# Reading the interface between a minibinder and a DUF1905 protein

The target was a DUF1905 domain-containing protein from Bacteroidota. Its site spanned strands, loops and helices and was rich in arginine and lysine.

Target sequence: MSLKSKVFEVAVQGTHNLAIPDDIVLPFLEKGFKRVQVEASFEDKSITFHAALQKRHGSHFMMFSKNHQKALGIFPNDYFQLQFFEDTSKYGVEVPEEFNAVLYSDLDAHRIFESFTAGKKRGIIYMISRYKNSQTRIDKSILLCENLKKGIRENKDLLKPL

The binder was an acidic, three-helix protein of 67 residues.

Starting sequence: GEEANLEEMSSEELFDFYKEEKKEAEDNEELTDNIFEEIMGILNERAEEDDDEADEILQEVEEYFAQ

Computed backbone of the complex, before any changes:
């Protein structure tokens, strides 16, 4: 029984915000979902991504980055379509395959990583994602896992040499 | 301790962090979008709690992207 919204129309407010109607967002929030999978469509293009449901001054909204706007081909004042789905990703962000492979092969590091808050887990994922080279992502993931097992917890220290 | 360091930054530091990460990893759009969403979530939460600095930084973010 996956929750999904109806398709609804939006336009960018400001430079990167999409206001989300209450009848769209509240069913997700009432079930405890703070993030959603989003399908955005404009003309014959579509993109899929994950987004946090945010609130400011009593209004609900989400980010729609300049990168997403460019990918969808929209400009200021264009109206386009969204649909929300349950976010089935484990961490709400794409995880480098190299990090997954290293983490799942190291049960002790995996257990420690899973004990962290969602935000800390995402922060660690970003530390690995920034490396362009696959072998570097592998090497950094191994280093990170070893530091976790040594008891190191501060993000700034997790990639220090052993 | 165990939390991500972003929540310990001032609102000005959060936006500076995003700009530096974007500069260093500009061709990794997914990473820079994720970082942007993280800092904006914190800034918006602070602004919801009537933090004037966060409101000012949010305006600076709008000006930055409007260029």
């Amino acid at each position: 029984m996956s929750l999904k919204s109806k398709v609804f129309e939006v336009a960018v407010q400001g430079t990167h915000n999409l206001a989300i109607p209450d009848d769209i967002v509240l069913p997700f929030l009432e079930k405890g979902f703070k993030r959603v999978q989003v399908e955005a469509s404009f003309e014959d293009k579509s993109i899929t991504f994950h987004a946090a449901l945010q609130k400011r001054h009593g209004s609900h909204f989400m980010m729609f980055s300049k990168n997403h706007q460019k990918a969808l081909g929209i400009f200021p004042n264009d109206y386009f379509q969204l649909q929300f789905f349950e976010d089935t990703s484990k961490y709400g962000v794409e995880v480098p395959e190299e990090f997954n492979a290293v983490l799942y092969s190291d049960l002790d590091a995996h257990r420690i990583f899973e004990s962290f808050t969602a935000g800390k887990k995402r922060g660690i994922i970003y530390m690995i994602s920034r490396y362009k080279n696959s072998q570097t992502r592998i090497d950094k993931s191994i280093l990170l896992c070893e530091n976790l097992k040594k008891g190191i917890r501060e993000n700034k220290d997790l990639l220090k040499p052993l | 301790g165990e939390e991500a360091n972003l929540e310990e930054m001032s609102s000005e530091e959060l936006f500076d962090f995003y700009k530096e990460e974007k500069k260093e990893a500009e061709d990794n759009e997914e990473l820079t979008d994720n970082i942007f969403e993280e800092i904006m979530g914190i800034l918006n939460e602070r602004a919801e709690e009537d933090d004037d600095e966060a409101d000012e930084i949010l305006q600076e973010v709008e000006e930055y992207f409007a260029q």

Every structure here was predicted, and every binding outcome was inferred from those models rather than measured. Each step made one or more swaps in the working design, the best design up to that point.

## 1. Asn34His

Binder Asn34, in helix 2, rested against target Tyr126. Histidine was predicted to strengthen binding greatly and was kept. It lay against target Gly119, Arg122 and Tyr126 and hydrogen-bonded to the backbones of Gly119 and Gly123. Glycines leave a helix backbone exposed, and a flat, polar ring probably suited that opening.

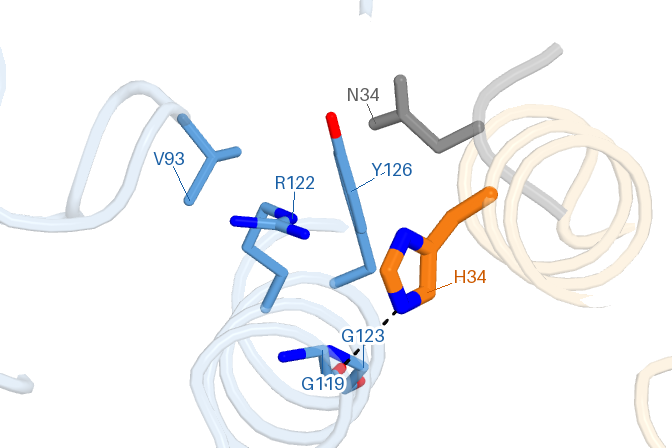
Asn34His, with the old side chain gray, the new one orange, and target residues including Gly119, Arg122, Gly123 and Tyr126 blue. Throughout, dashed lines are the polar contacts of just the one model drawn; a bond that most other predictions lack is treated as absent in the text.

## 2. Asp33Ser

Next door, binder Asp33 hydrogen-bonded to target Ser65 and Asn67. Predicted affinity decreased with serine, so aspartate stayed. Serine only grazed target Ser65 and was probably too short to engage both partners.

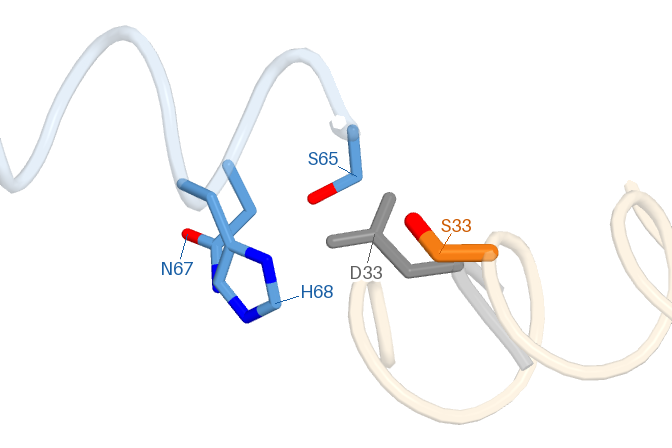
Asp33Ser beside target Ser65, Asn67 and His68.

## 3. Asn44Glu

Farther along helix 2, binder Asn44 hydrogen-bonded to target Gln54 and Arg56 and touched Phe61. Predicted affinity was far lower with glutamate, which was dropped. The binder took a different pose, leaving the new residue without a steady partner. The longer, charged side chain may not have fitted, despite the nearby arginine.

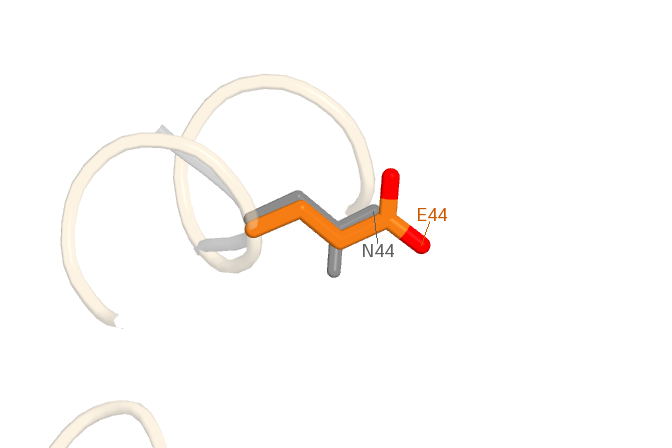
Asn44Glu, with the earlier binder laid onto the variant's pose and no target residue near enough to draw.

## 4. Glu38Gln

Binder Glu38, in helix 2, formed a salt bridge with target Arg122. Glutamine left predicted affinity about the same and was not adopted. It merely brushed target Gly119 and Lys120, suggesting that the bridge had contributed little.

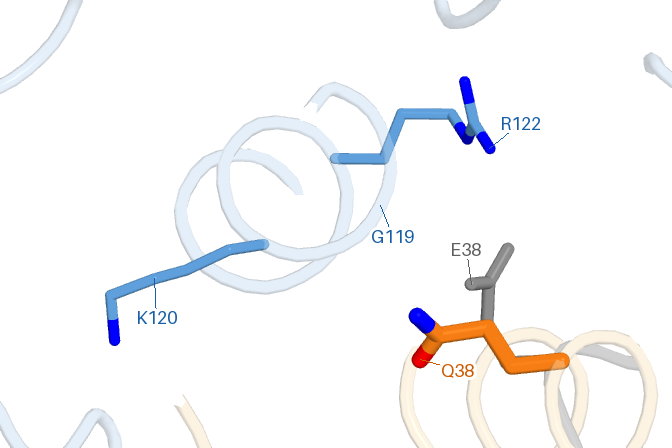
Glu38Gln near target Gly119, Lys120 and Arg122.

## 5. Glu24Gln, Asp27Gln and Ala47Thr

Binder Glu24 in helix 1 and Asp27 in the following loop skimmed target Lys156 and Arg130, respectively, while Ala47 in helix 2 sat against target Arg56. Predicted affinity was essentially unchanged, and none of the swaps was kept. Gln24 settled against target Lys156, Gln27 stayed peripheral, and Thr47 just reached target His57. Contacts gained elsewhere may have offset losses at target Asn67.

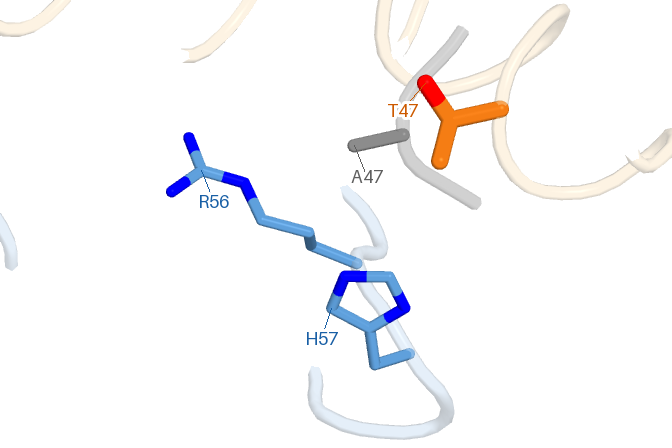
Ala47Thr with target Arg56 and His57.

## 6. Met40Gln

Binder Met40, midway along helix 2, leaned on target Met63. With glutamine, predicted affinity increased, and the swap joined the working design. Gln40 hydrogen-bonded to Asn17 and Gln54 on the target's strands. Its amide probably satisfied polar groups that methionine could not, while offering similar reach.

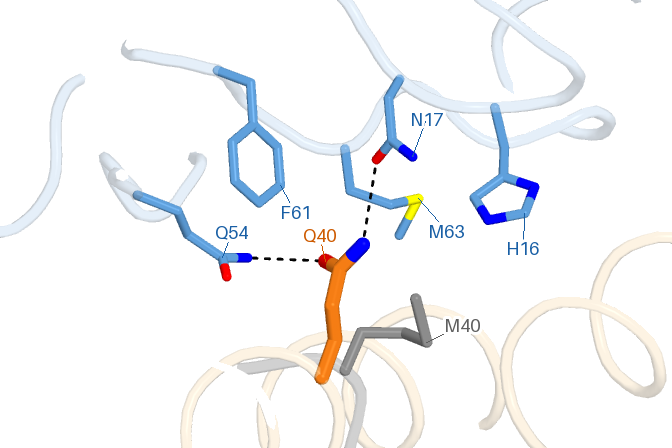
Met40Gln among target His16, Asn17, Gln54, Phe61 and Met63.

## 7. Glu3Asp

Near the binder's N-terminus, Glu3 lay against target Phe116 and Lys120. Aspartate made little difference to predicted affinity and was left out. The shorter residue had no stable contact, so that packing seemed dispensable.

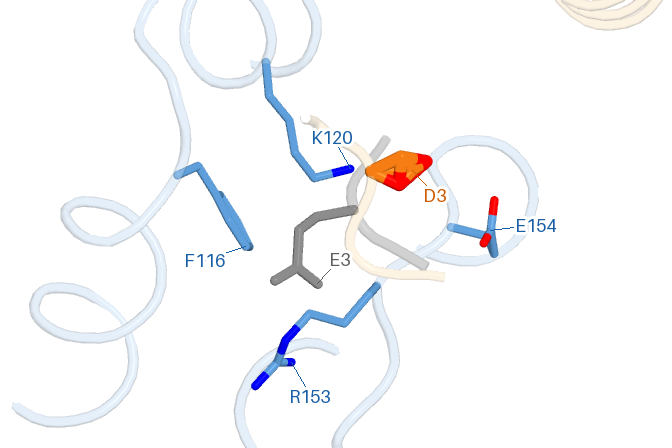
Glu3Asp with target Phe116, Lys120, Arg153 and Glu154.

## 8. Glu29Ser, Glu30Pro and Ala66Met

At the start of helix 2, binder Glu29 touched target Asn67, and Glu30 touched target Tyr126. In helix 3, binder Ala66 met target Thr15 and made a backbone hydrogen bond to target Lys66. Together the swaps were predicted to weaken binding and were discarded.

Ser29 made only glancing contacts, Pro30 met target Tyr126 and Arg130, and Met66 retained only the packing on target Thr15. Binder Asn28 also lost its hydrogen bond to the backbone of target Tyr126. Proline may have disturbed the preceding loop, but no single swap could be blamed.

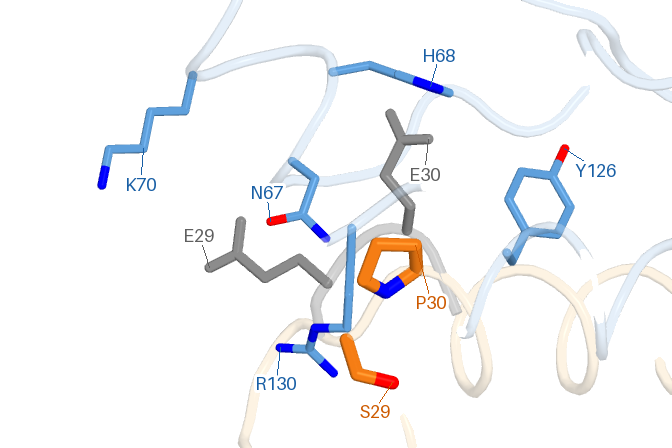
Glu30Pro and Glu29Ser near target Asn67, Tyr126 and Arg130.

## 9. Asn28Asp

In that loop, binder Asn28 bonded to the backbone of target Tyr126 and rested on Arg130. Predicted affinity was lower with aspartate, so asparagine remained. Asp28 gained a salt bridge to target Arg130, but binder Asp27 lost its own, and the backbone bond disappeared. The likely cost was the amide's hydrogen-bond donor, which a carboxylate lacks.

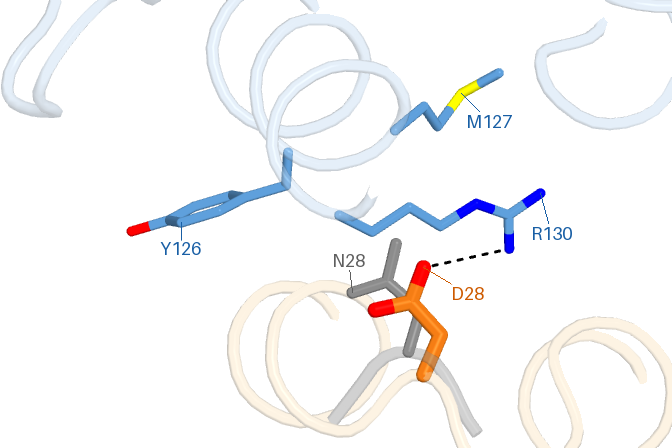
Asn28Asp beside target Tyr126, Met127 and Arg130.

## 10. Glu38Leu

Binder Glu38, still paired with target Arg122, was swapped for leucine. Predicted affinity held roughly level, and glutamate was retained. Leucine sat against target Gly119, and again the salt bridge appeared optional.

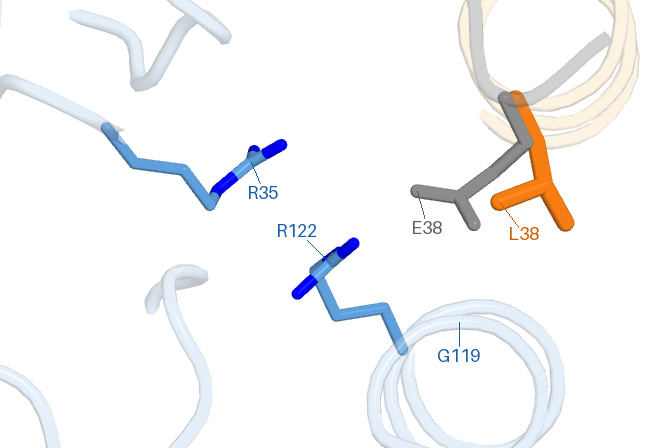
Glu38Leu with target Arg35, Gly119 and Arg122.

## 11. Glu2Ala, Glu48Ser and Glu62Arg

The binder's N-terminal Glu2 lay near the like charge of target Glu154. Glu48 in helix 2 salt-bridged to target Arg56 and bonded to the backbone of target His57, while Glu62 in helix 3 hydrogen-bonded to target His16. Predicted affinity decreased sharply, and the set was rejected. The binder could not be placed reliably, so no new contacts could be read. Removing acids and adding arginine plausibly worked against this basic site.

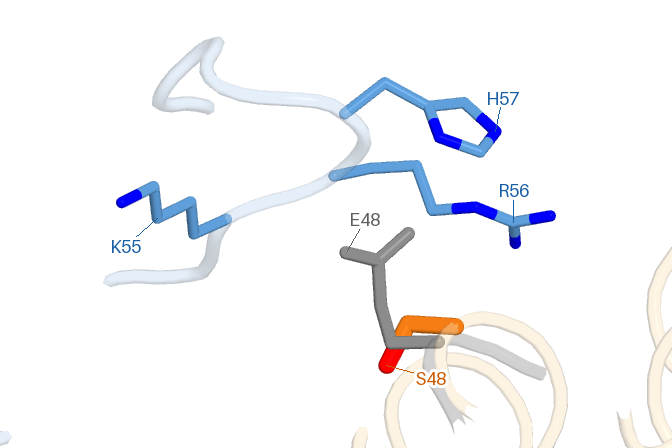
Glu48Ser, with the variant laid onto the earlier pose, near target Lys55, Arg56 and His57.

## 12. Glu30Leu

Binder Glu30, resting on target Tyr126, was now changed alone. Leucine was predicted to weaken binding and was set aside. The pose shifted, with Leu30 against target Arg130 and Tyr131. As in step 8, binder Asp27 lost its salt bridge and Asn28 its bond to the target backbone, suggesting that a nonpolar residue here unsettled the loop.

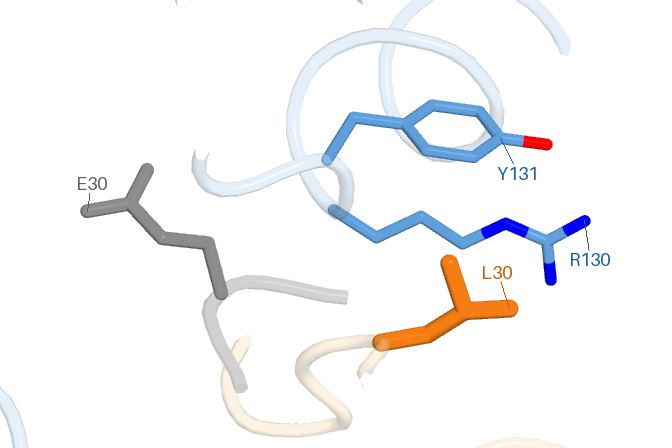
Glu30Leu, with the earlier binder laid onto the variant's pose, beside target Arg130 and Tyr131.

## 13. Glu62Gln

Binder Glu62, the partner of target His16, became its neutral amide. Predicted affinity was much lower, and glutamate stayed. Gln62 scarcely reached the histidine, and binder Gln40 lost its hydrogen bond to target Asn17. The carboxylate probably supported a wider polar network, which could also help explain step 11.

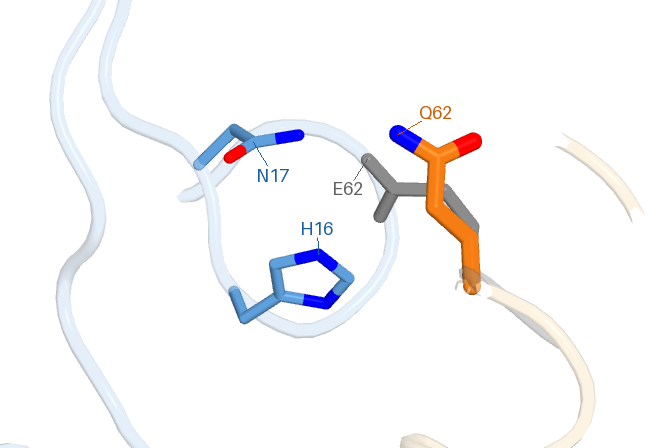
Glu62Gln next to target His16 and Asn17.

## 14. Glu48Gln

Binder Glu48 engaged target Arg56 and the backbone of His57. Predicted affinity was similar with glutamine, which was not carried forward. The salt bridge went, but Gln48 bonded to the backbones of target Lys55 and His57, perhaps compensating.

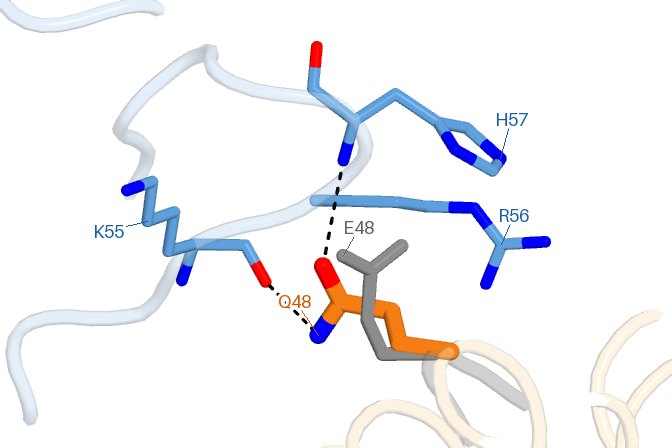
Glu48Gln alongside target Lys55, Arg56 and His57.

## 15. Asp27Ser, Glu37Arg and Glu48Gln

Binder Asp27, Glu37 and Glu48 formed salt bridges with target Arg130, Arg35 and Arg56, respectively. Glu37, in helix 2, also bonded to the backbone of target Ala52. The combination was predicted to weaken binding severely and was dropped. No dependable pose emerged. Since Glu48Gln alone had been tolerated, suspicion fell mainly on Glu37Arg, which would face target Arg35 with a like charge, though Asp27Ser could not be cleared.

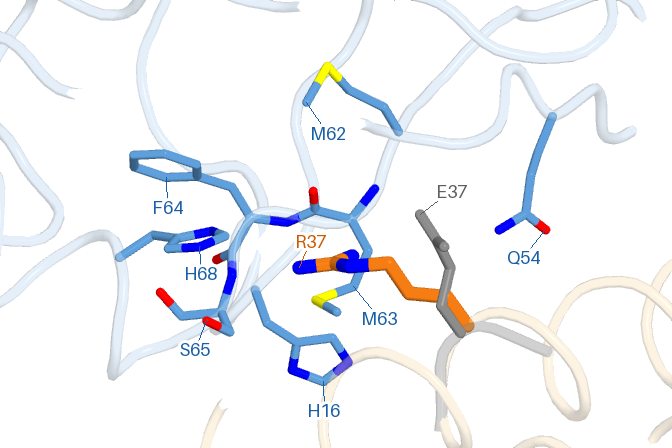
Glu37Arg, with the variant laid onto the earlier pose, near target His16, Gln54, Met63 and Ser65.

## 16. Asn44Ser, Ala47Ile and Gln59Lys

Binder Asn44 bonded to target Arg56 and the backbone of Lys55. Binder Ala47 grazed the same arginine, and Gln59 in helix 3 had no steady partner. Predicted affinity was higher, and all three swaps were kept.

Ser44 preserved the bond to target Arg56, Ile47 lay against target His57, and Lys59 made no lasting contact. Added packing beside a compact polar residue may have helped, but the swaps were not tested separately.

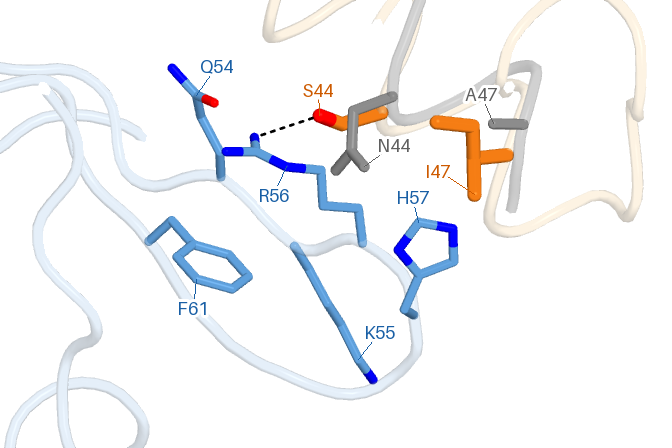
Asn44Ser and Ala47Ile with target Gln54, Lys55, Arg56, His57 and Phe61.

## 17. Glu2Leu

Binder Glu2 now lightly touched target Arg153. Leucine left predicted affinity much as it was and was not adopted. It only skimmed target Lys120 and Asn155, and binder Glu3 lost contacts, again suggesting that the N-terminus mattered little.

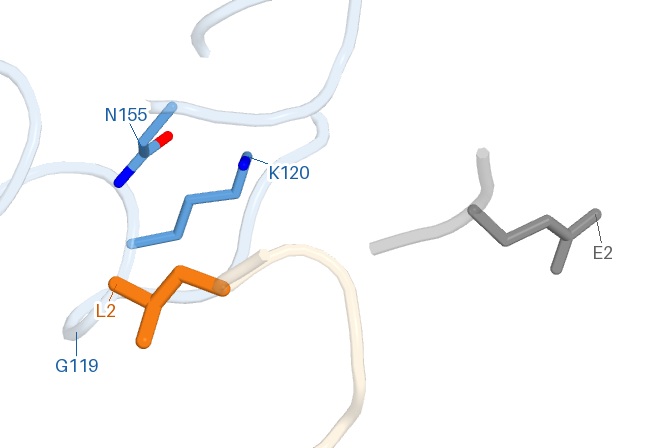
Glu2Leu, with the earlier binder laid onto the variant's pose, near target Gly119, Lys120 and Asn155.

## The final design and what the target wants

The best design came from step 16 and carried Asn34His, Met40Gln, Asn44Ser, Ala47Ile and Gln59Lys. Its predicted affinity was far higher than the starting design's, and its interface was modelled with confidence.

Final sequence: GEEANLEEMSSEELFDFYKEEKKEAEDNEELTDHIFEEIQGILSERIEEDDDEADEILKEVEEYFAQ

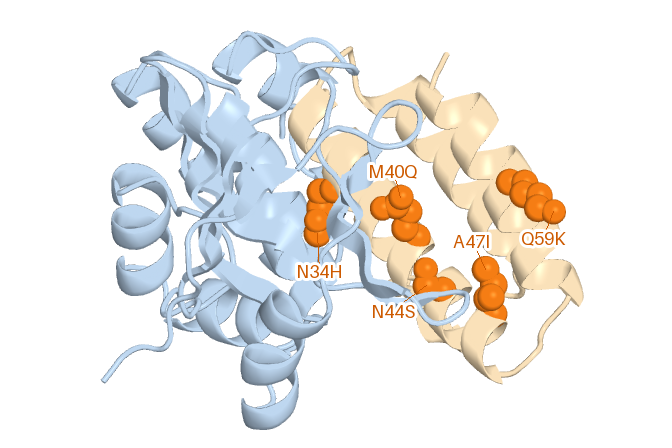
The final complex, with the target pale blue, the binder pale orange and side chains that differ from the start as orange spheres.

The predictions favored well-matched polar side chains along binder helix 2: histidine at 34 against the target's glycine-lined helix, aspartate over serine at 33, and glutamine at 40 reaching target Asn17 and Gln54. On either side, they favored asparagine's donor at binder position 28 for the backbone of target Tyr126, and glutamate at 62 for target His16. Glutamate at binder position 37, facing target Arg35, had support only from combined swaps, as did a small, neutral polar residue at 44 and a larger hydrophobic one at 47.

The predictions argued against glutamate at binder position 44, nonpolar residues at 30, loss of the acid at 62, and probably arginine at 37. Positions 2, 3, 38 and 48 tolerated the single swaps tried. Even on this basic surface, several salt bridges were expendable, and the models often favored a well-placed hydrogen bond over another charge pair.